A nanobody against UvrC from Thermotoga maritima

The surface we are looking at joins an exposed beta strand, a neighbouring helix and nearby loops, with hydrophobic side chains lying among charged ones. It belongs to the DNA repair protein UvrC (UvrABC system protein C) of Thermotoga maritima.

Here is the target sequence: MKEKIRKKILLAPEEPGVYIFKNKGVPIYIGKAKRLSNRLRSYLNPQTEKVFRIGEEADELETIVVMNEREAFILEANLIKKYRPKYAVRLKDTDF

And here is the starting nanobody: QVQLVESGGSLVQPGGSLRLSCAASGRTSSTKTMGWFRQAPGKEREFVAAIIVSVGYANYADSAKGRFTLSRDNTKNTVYLQMNSLKPDDTAVYYCAASEKQSLRPGEERYAYWGQGTQVTVSS

Computed backbone of the complex, before any changes:
Amino acid sequence: MKEKIRKKILLAPEEPGVYIFKNKGVPIYIGKAKRLSNRLRSYLNPQTEKVFRIGEEADELETIVVMNEREAFILEANLIKKYRPKYAVRLKDTDF
Amino acid sequence: QVQLVESGGSLVQPGGSLRLSCAASGRTSSTKTMGWFRQAPGKEREFVAAIIVSVGYANYADSAKGRFTLSRDNTKNTVYLQMNSLKPDDTAVYYCAASEKQSLRPGEERYAYWGQGTQVTVSS
């Protein structure tokens, strides 16, 4: 994982939102969180091959803070539909 | 380091429509969120709408939902607030604001850059 991404994860707010891992400007994974800080810290200690690969491939991390979990869900769905990221959850895991 | 210039404020009749513009200049690459606030005479400044520049996703205050639409033109570093079905209660000075953070939360303290304001008057 690139150091700039690790630093951004450590500074992530305890707020609901969407996160976007990118490689060369292209979204490779889009997720949502009740608390961005808690969800993103799991990428520092990956428990699955998918989480590890996302963290290793990414050269950029974007975070977007929203009002609540409902807005995070809506925004995540819209961005996944728009960008069709490489590591889509529905393709790789039983957990949607 | 970012300058914001509002335009389009006018006198309109109740039920009318108006489009506000906010042009950003200077270090525009650091503006991640742009939004609108308004202040009616004798009232606190309140959130109207904000948009995440990179993805074009917007959030609206309850008073604006269904009537106002916030959009962006990134080639011109400009956002637009389309206001439909205007009411006398919409009369206010409308301020453009910008933040270096990607957040749709409505607190004005989250916005570092402010325009001078444009007057919207809905006649009663």

Numbering runs sequentially along each chain, without an antibody scheme. The nanobody's CDR3 forms backbone hydrogen bonds with the target's strand at Val65, while CDR2 reaches across to the helix. Every structure and binding effect here is computed, so however plausible, it remains a prediction. A script picks the substitutions, and each variant is built on and compared with the best design so far, the template.

We begin with S103H, in CDR3, where the serine rests against the target's Val65. Modelled in complex with the target, this variant is seemingly a weaker binder. Histidine still meets Val65, but CDR2 shifts its contacts toward the target's Asn78, Lys82 and Tyr83, giving up a hydrogen bond to Glu71. The ring may fit poorly beside the strand.

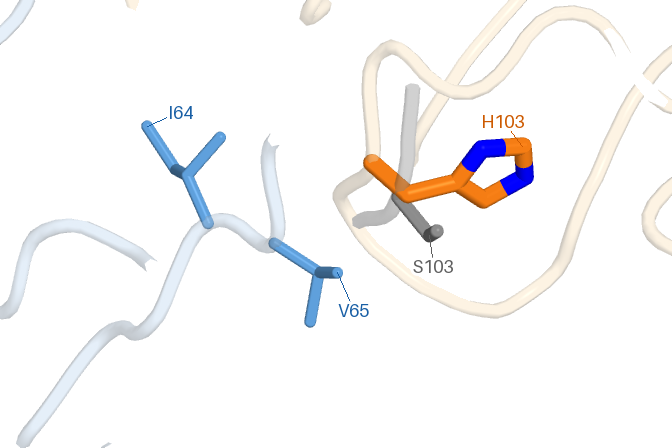
S103H beside Ile64 and Val65, with the old side chain gray, the new one orange and target residues blue. Throughout, dashed lines are the polar contacts of just the one model drawn; the text counts only contacts that most of the models share.

Next comes I52L+S103K. Ile52, in CDR2, lies against the target's Ile64, and Ser103 against its Val65. We'd expect binding to be much weaker than the template's. No reliable arrangement of the complex emerges, so we cannot read the new contacts or blame either substitution alone.

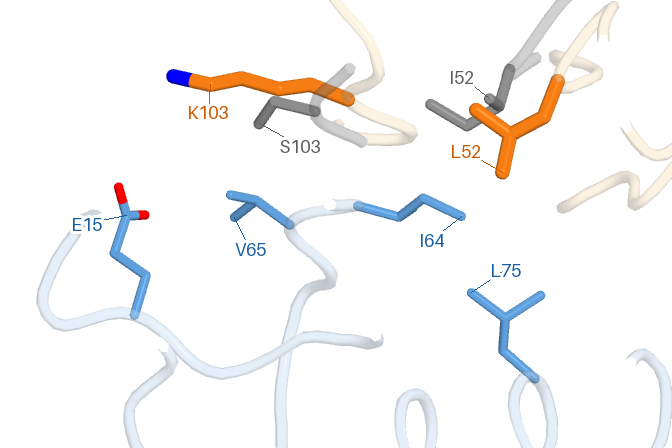
I52L+S103K with the target's Glu15, Ile64, Val65 and Leu75.

V55N+Y57K changes two CDR2 residues. Val55 touches the target's Ile64 and Leu79, while Tyr57 lies on its Leu75 and hydrogen bonds to Glu71. In simulations, this variant is predicted to bind far less favorably. Its placement is also uncertain. Polar side chains probably suit this greasy patch poorly, though the two effects cannot be separated.

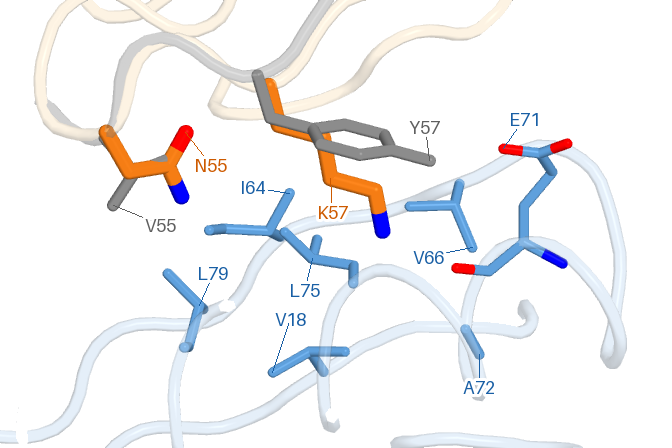
V55N+Y57K laid onto the template's pose, near the target's Ile64, Glu71, Leu75 and Leu79.

Y57R replaces only that tyrosine, the partner of the target's Glu71 and Leu75. The modelled variant appears to be a much weaker binder. Arginine forms a salt bridge with Glu71 and still reaches Leu75, but CDR3 loses contacts with the target's Glu62 and Val65. An exposed salt bridge, competing with water, may be poor compensation for a flat ring against the helix.

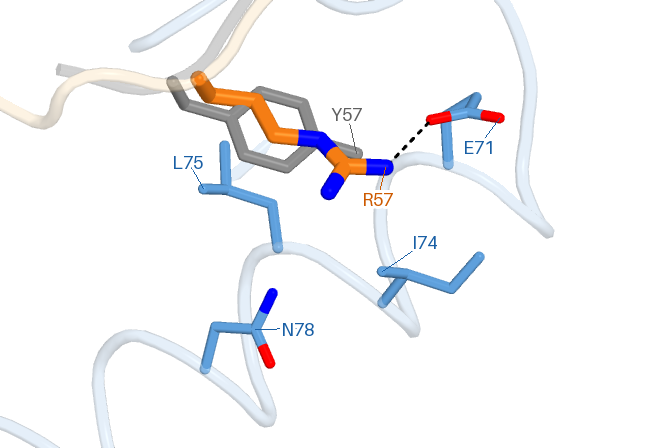
Y57R with the target's Glu71, Ile74, Leu75 and Asn78.

S54T adds a methyl group to a CDR2 serine that only grazes the target's Glu62. We'd expect binding on par with the template's. Threonine finds no lasting partner, and small changes elsewhere seem to cancel. We keep the serine.

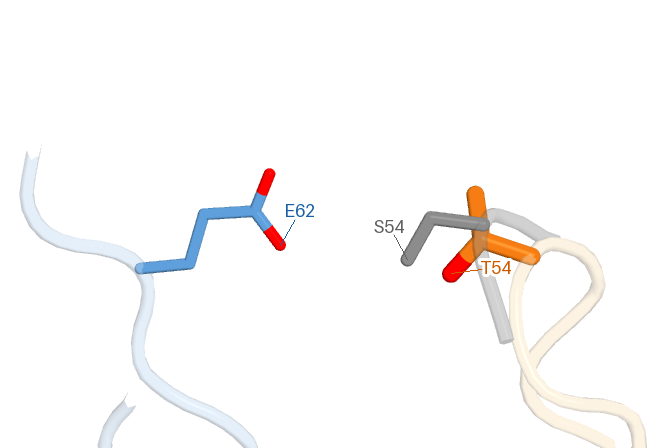
S54T near the target's Glu62.

Now take R105K, in CDR3. The arginine forms a salt bridge with the target's Glu15 and lies along its Val65. In simulations, this variant is predicted to bind more favorably than the template. Lysine preserves both interactions and also reaches Met67, so its slimmer, flexible chain may fit better while still supplying the charge. CDR2 shifts as it did with S103H, which makes that movement an unlikely explanation on its own. R105K becomes the template.

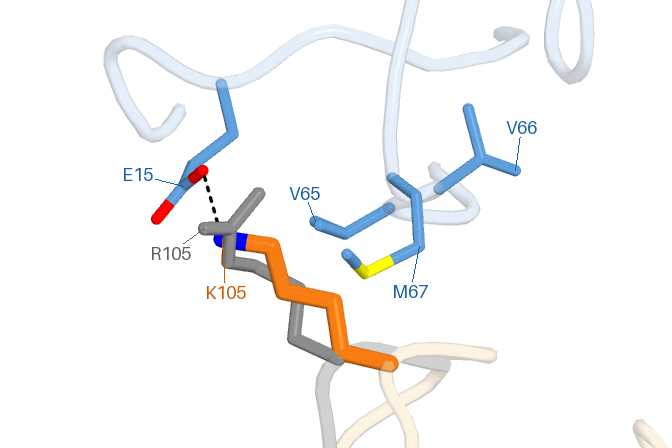
R105K with the target's Glu15, Val65, Val66 and Met67.

In T31I+Y57F, the CDR1 threonine has no steady partner, and Tyr57 now rests on the target's Leu75 and Asn78. Modelled with the target, the variant is seemingly a weaker binder. Phenylalanine keeps those contacts and Ile31 makes none, but the nanobody's Arg110 loses its salt bridge to the target's Glu15. That distant loss is hard to assign to either substitution.

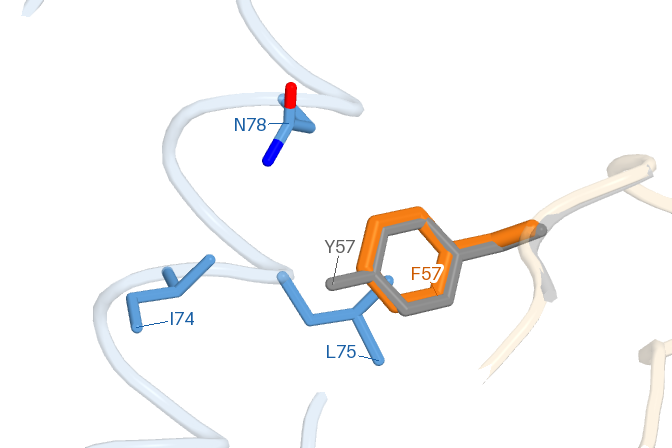
Y57F with the target's Ile74, Leu75 and Asn78.

S103A removes the hydroxyl from a serine that, in this template, just brushes the target's Val65. We'd expect binding to be much weaker. Alanine sits against Val65, and the nanobody's Lys105 slips off the target's Met67, which hardly explains so large a drop. Since both a larger and a smaller residue do worse, serine's compact polar side chain may help shape the loop.

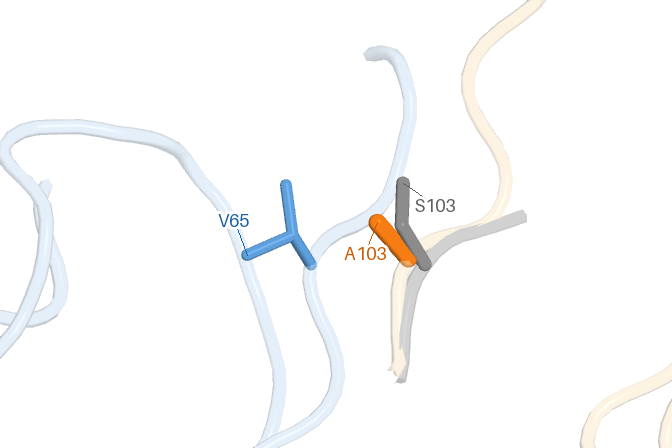
S103A beside the target's Val65.

I52V+Y57R alters the isoleucine on the target's Ile64 and the tyrosine on its Leu75 and Asn78. The computed binding of this variant is far less favorable than the template's. Valine still touches Ile64 and arginine again pairs with Glu71, while the nanobody's Val55 leaves the target's Lys82 and Tyr83. Given how it fared on its own earlier, arginine is the likelier cause.

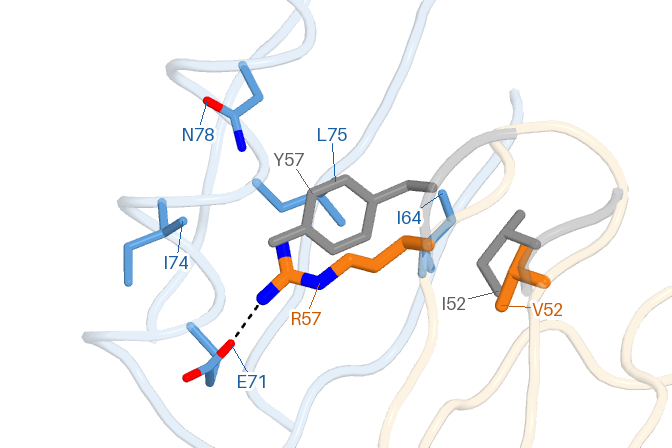
I52V+Y57R with the target's Ile64, Glu71, Leu75 and Asn78.

V53L enlarges a CDR2 residue that has no regular contact with the target. The modelled variant is seemingly no different as a binder. Leucine also stays clear, so its extra hydrophobic surface presumably has nothing to cover. The template stands.

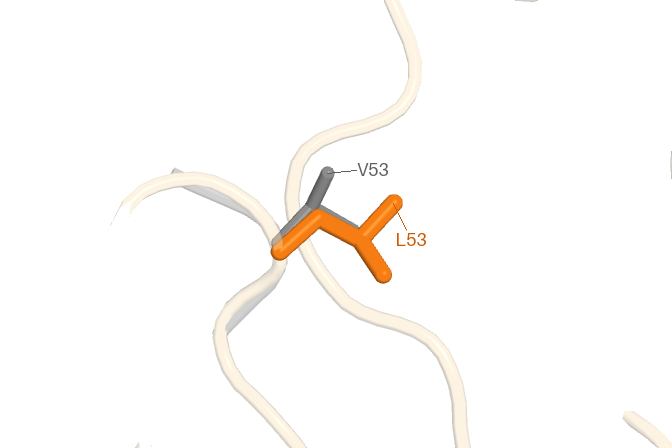
V53L, with no target residue close enough to draw.

Consider S54P+S103R. In this template, Ser54 hydrogen bonds to the target's Glu62, and Ser103 lightly touches its Val65. We'd expect binding to be far weaker. Arginine gains a salt bridge to Glu15, but proline cannot donate the bond to Glu62, and CDR2 withdraws from the target's Asn78, Lys82 and Tyr83. A stiffened CDR2 or a crowded CDR3 could be responsible.

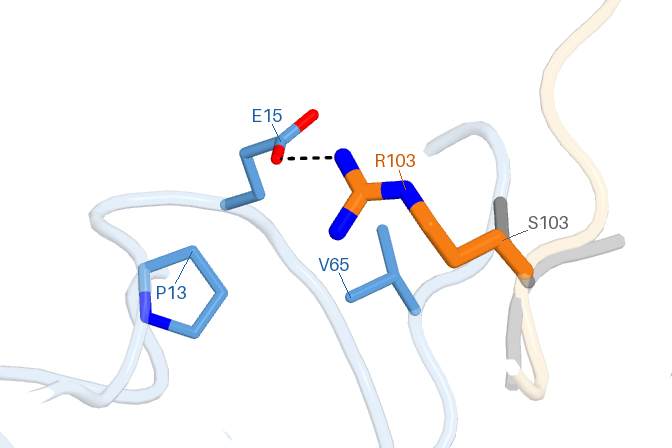
S103R with the target's Pro13, Glu15 and Val65.

V55W replaces the valine that touches the target's Leu79 and Tyr83 and whose backbone hydrogen bonds to Lys82. In simulations of the complex, this variant is predicted to bind more favorably. Tryptophan keeps Leu79 and Tyr83, extends to the target's Ile20, Ile64 and Glu62, and takes over from Ser54 in hydrogen bonding to Glu62. The indole seems to fill a hydrophobic hollow between sheet and helix while offering its NH to the acidic rim. We carry V55W forward.

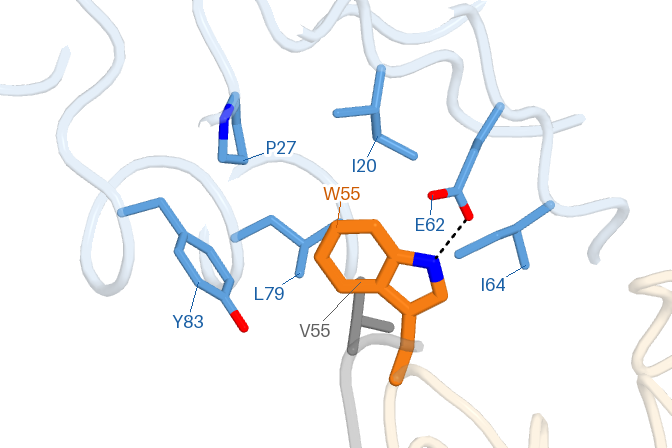
V55W among the target's Ile20, Pro27, Glu62, Ile64, Leu79 and Tyr83.

S54G+E100G trims two side chains. Ser54 now only skims the target's Glu62, and Glu100, in CDR3, has no steady partner. The modelled variant is seemingly a stronger binder. Neither glycine makes a lasting contact, so the interface offers no explanation. Freer backbones or one less negative charge near an acidic surface might help, but we cannot divide the credit. Both substitutions enter the template.

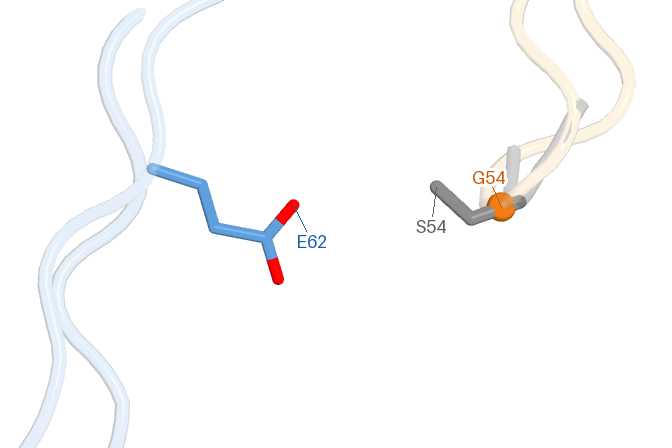
S54G near the target's Glu62.

W55V restores valine where tryptophan spans the target's Ile20, Pro27, Glu62, Ile64, Leu79 and Tyr83. We'd expect binding to be weaker than the template's. Valine reaches only Ile64 and Leu79, the hydrogen bond to Glu62 disappears, and the nanobody's framework Arg72 comes near the like-charged Lys82 of the target. This supports the idea that the hollow needs filling.

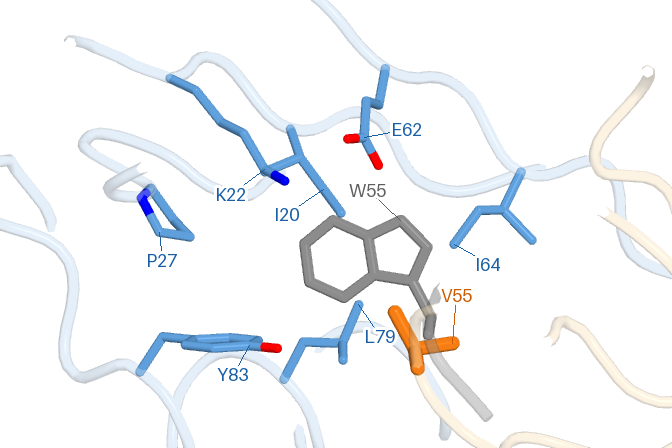
W55V with the target's Ile20, Pro27, Glu62, Ile64, Leu79 and Tyr83.

W55I puts isoleucine in place of that same broadly engaged tryptophan. In simulations, this variant is predicted to bind less favorably. Isoleucine touches only the target's Leu79. Hydrophobicity alone appears insufficient without the indole's reach and hydrogen bond donor.

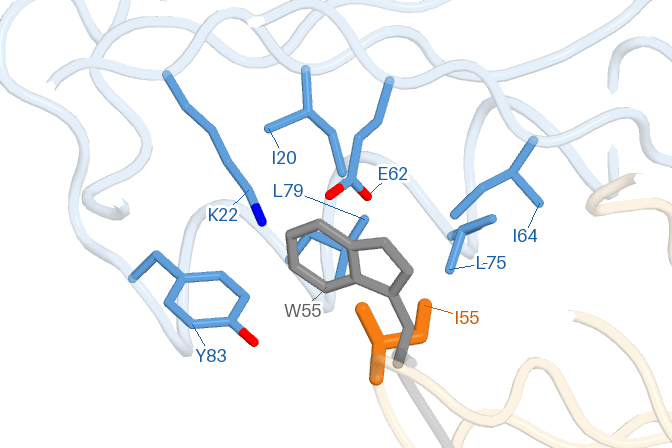
W55I with the target's Ile20, Glu62, Ile64, Leu79 and Tyr83.

S103D+K105L changes the serine against the target's Val65 and the lysine that pairs with its Glu15 and lies along Val65, Val66 and Met67. Modelled in the complex, this variant is seemingly a weaker binder. Leucine keeps the hydrophobic contacts but loses the salt bridge, and aspartate brings a negative charge close to Glu15. Both probably hurt, though their shares are unknown.

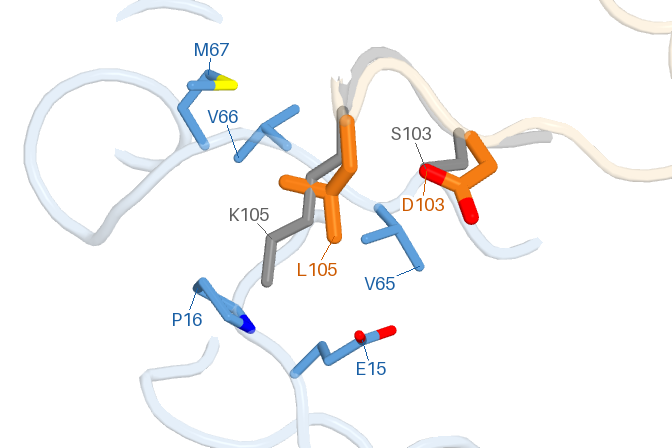
S103D+K105L with the target's Glu15, Pro16, Val65, Val66 and Met67.

The best design overall is therefore S54G+V55W+E100G+R105K, with a confidently modelled interface and binding predicted to be far better than the starting nanobody's.

Here is its sequence: QVQLVESGGSLVQPGGSLRLSCAASGRTSSTKTMGWFRQAPGKEREFVAAIIVGWGYANYADSAKGRFTLSRDNTKNTVYLQMNSLKPDDTAVYYCAASGKQSLKPGEERYAYWGQGTQVTVSS

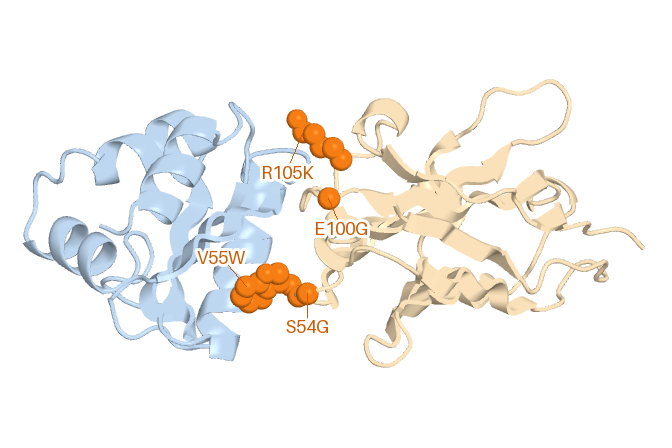
The whole final complex, with the target pale blue, the nanobody pale orange and the substituted side chains as orange spheres.

So what does this target want? Along its strand, the predictions favor a CDR3 whose Gln102 and Leu104 pair backbone to backbone with the target's Val65, with Gln102 also hydrogen bonding to Glu62 and Thr63. At position 103 they favor serine, since every variant replacing it fares worse. The target's Glu15 is best met by positive charge, from the nanobody's Arg110 and a lysine at 105 that also lies along Val65 to Met67.

In CDR2, the predictions favor tryptophan at 55 to fill the hollow and bond to the target's Glu62, tyrosine at 57 against its Leu75, and the original Ile52 against its Ile64, though that isoleucine is never changed alone. Glycines at 54 and 100 are favored as a pair, for uncertain reasons. The predictions argue against smaller aliphatic residues at 55, negative charge near the target's Glu15, and trading the ring at 57 for a positive side chain, even when that buys a salt bridge.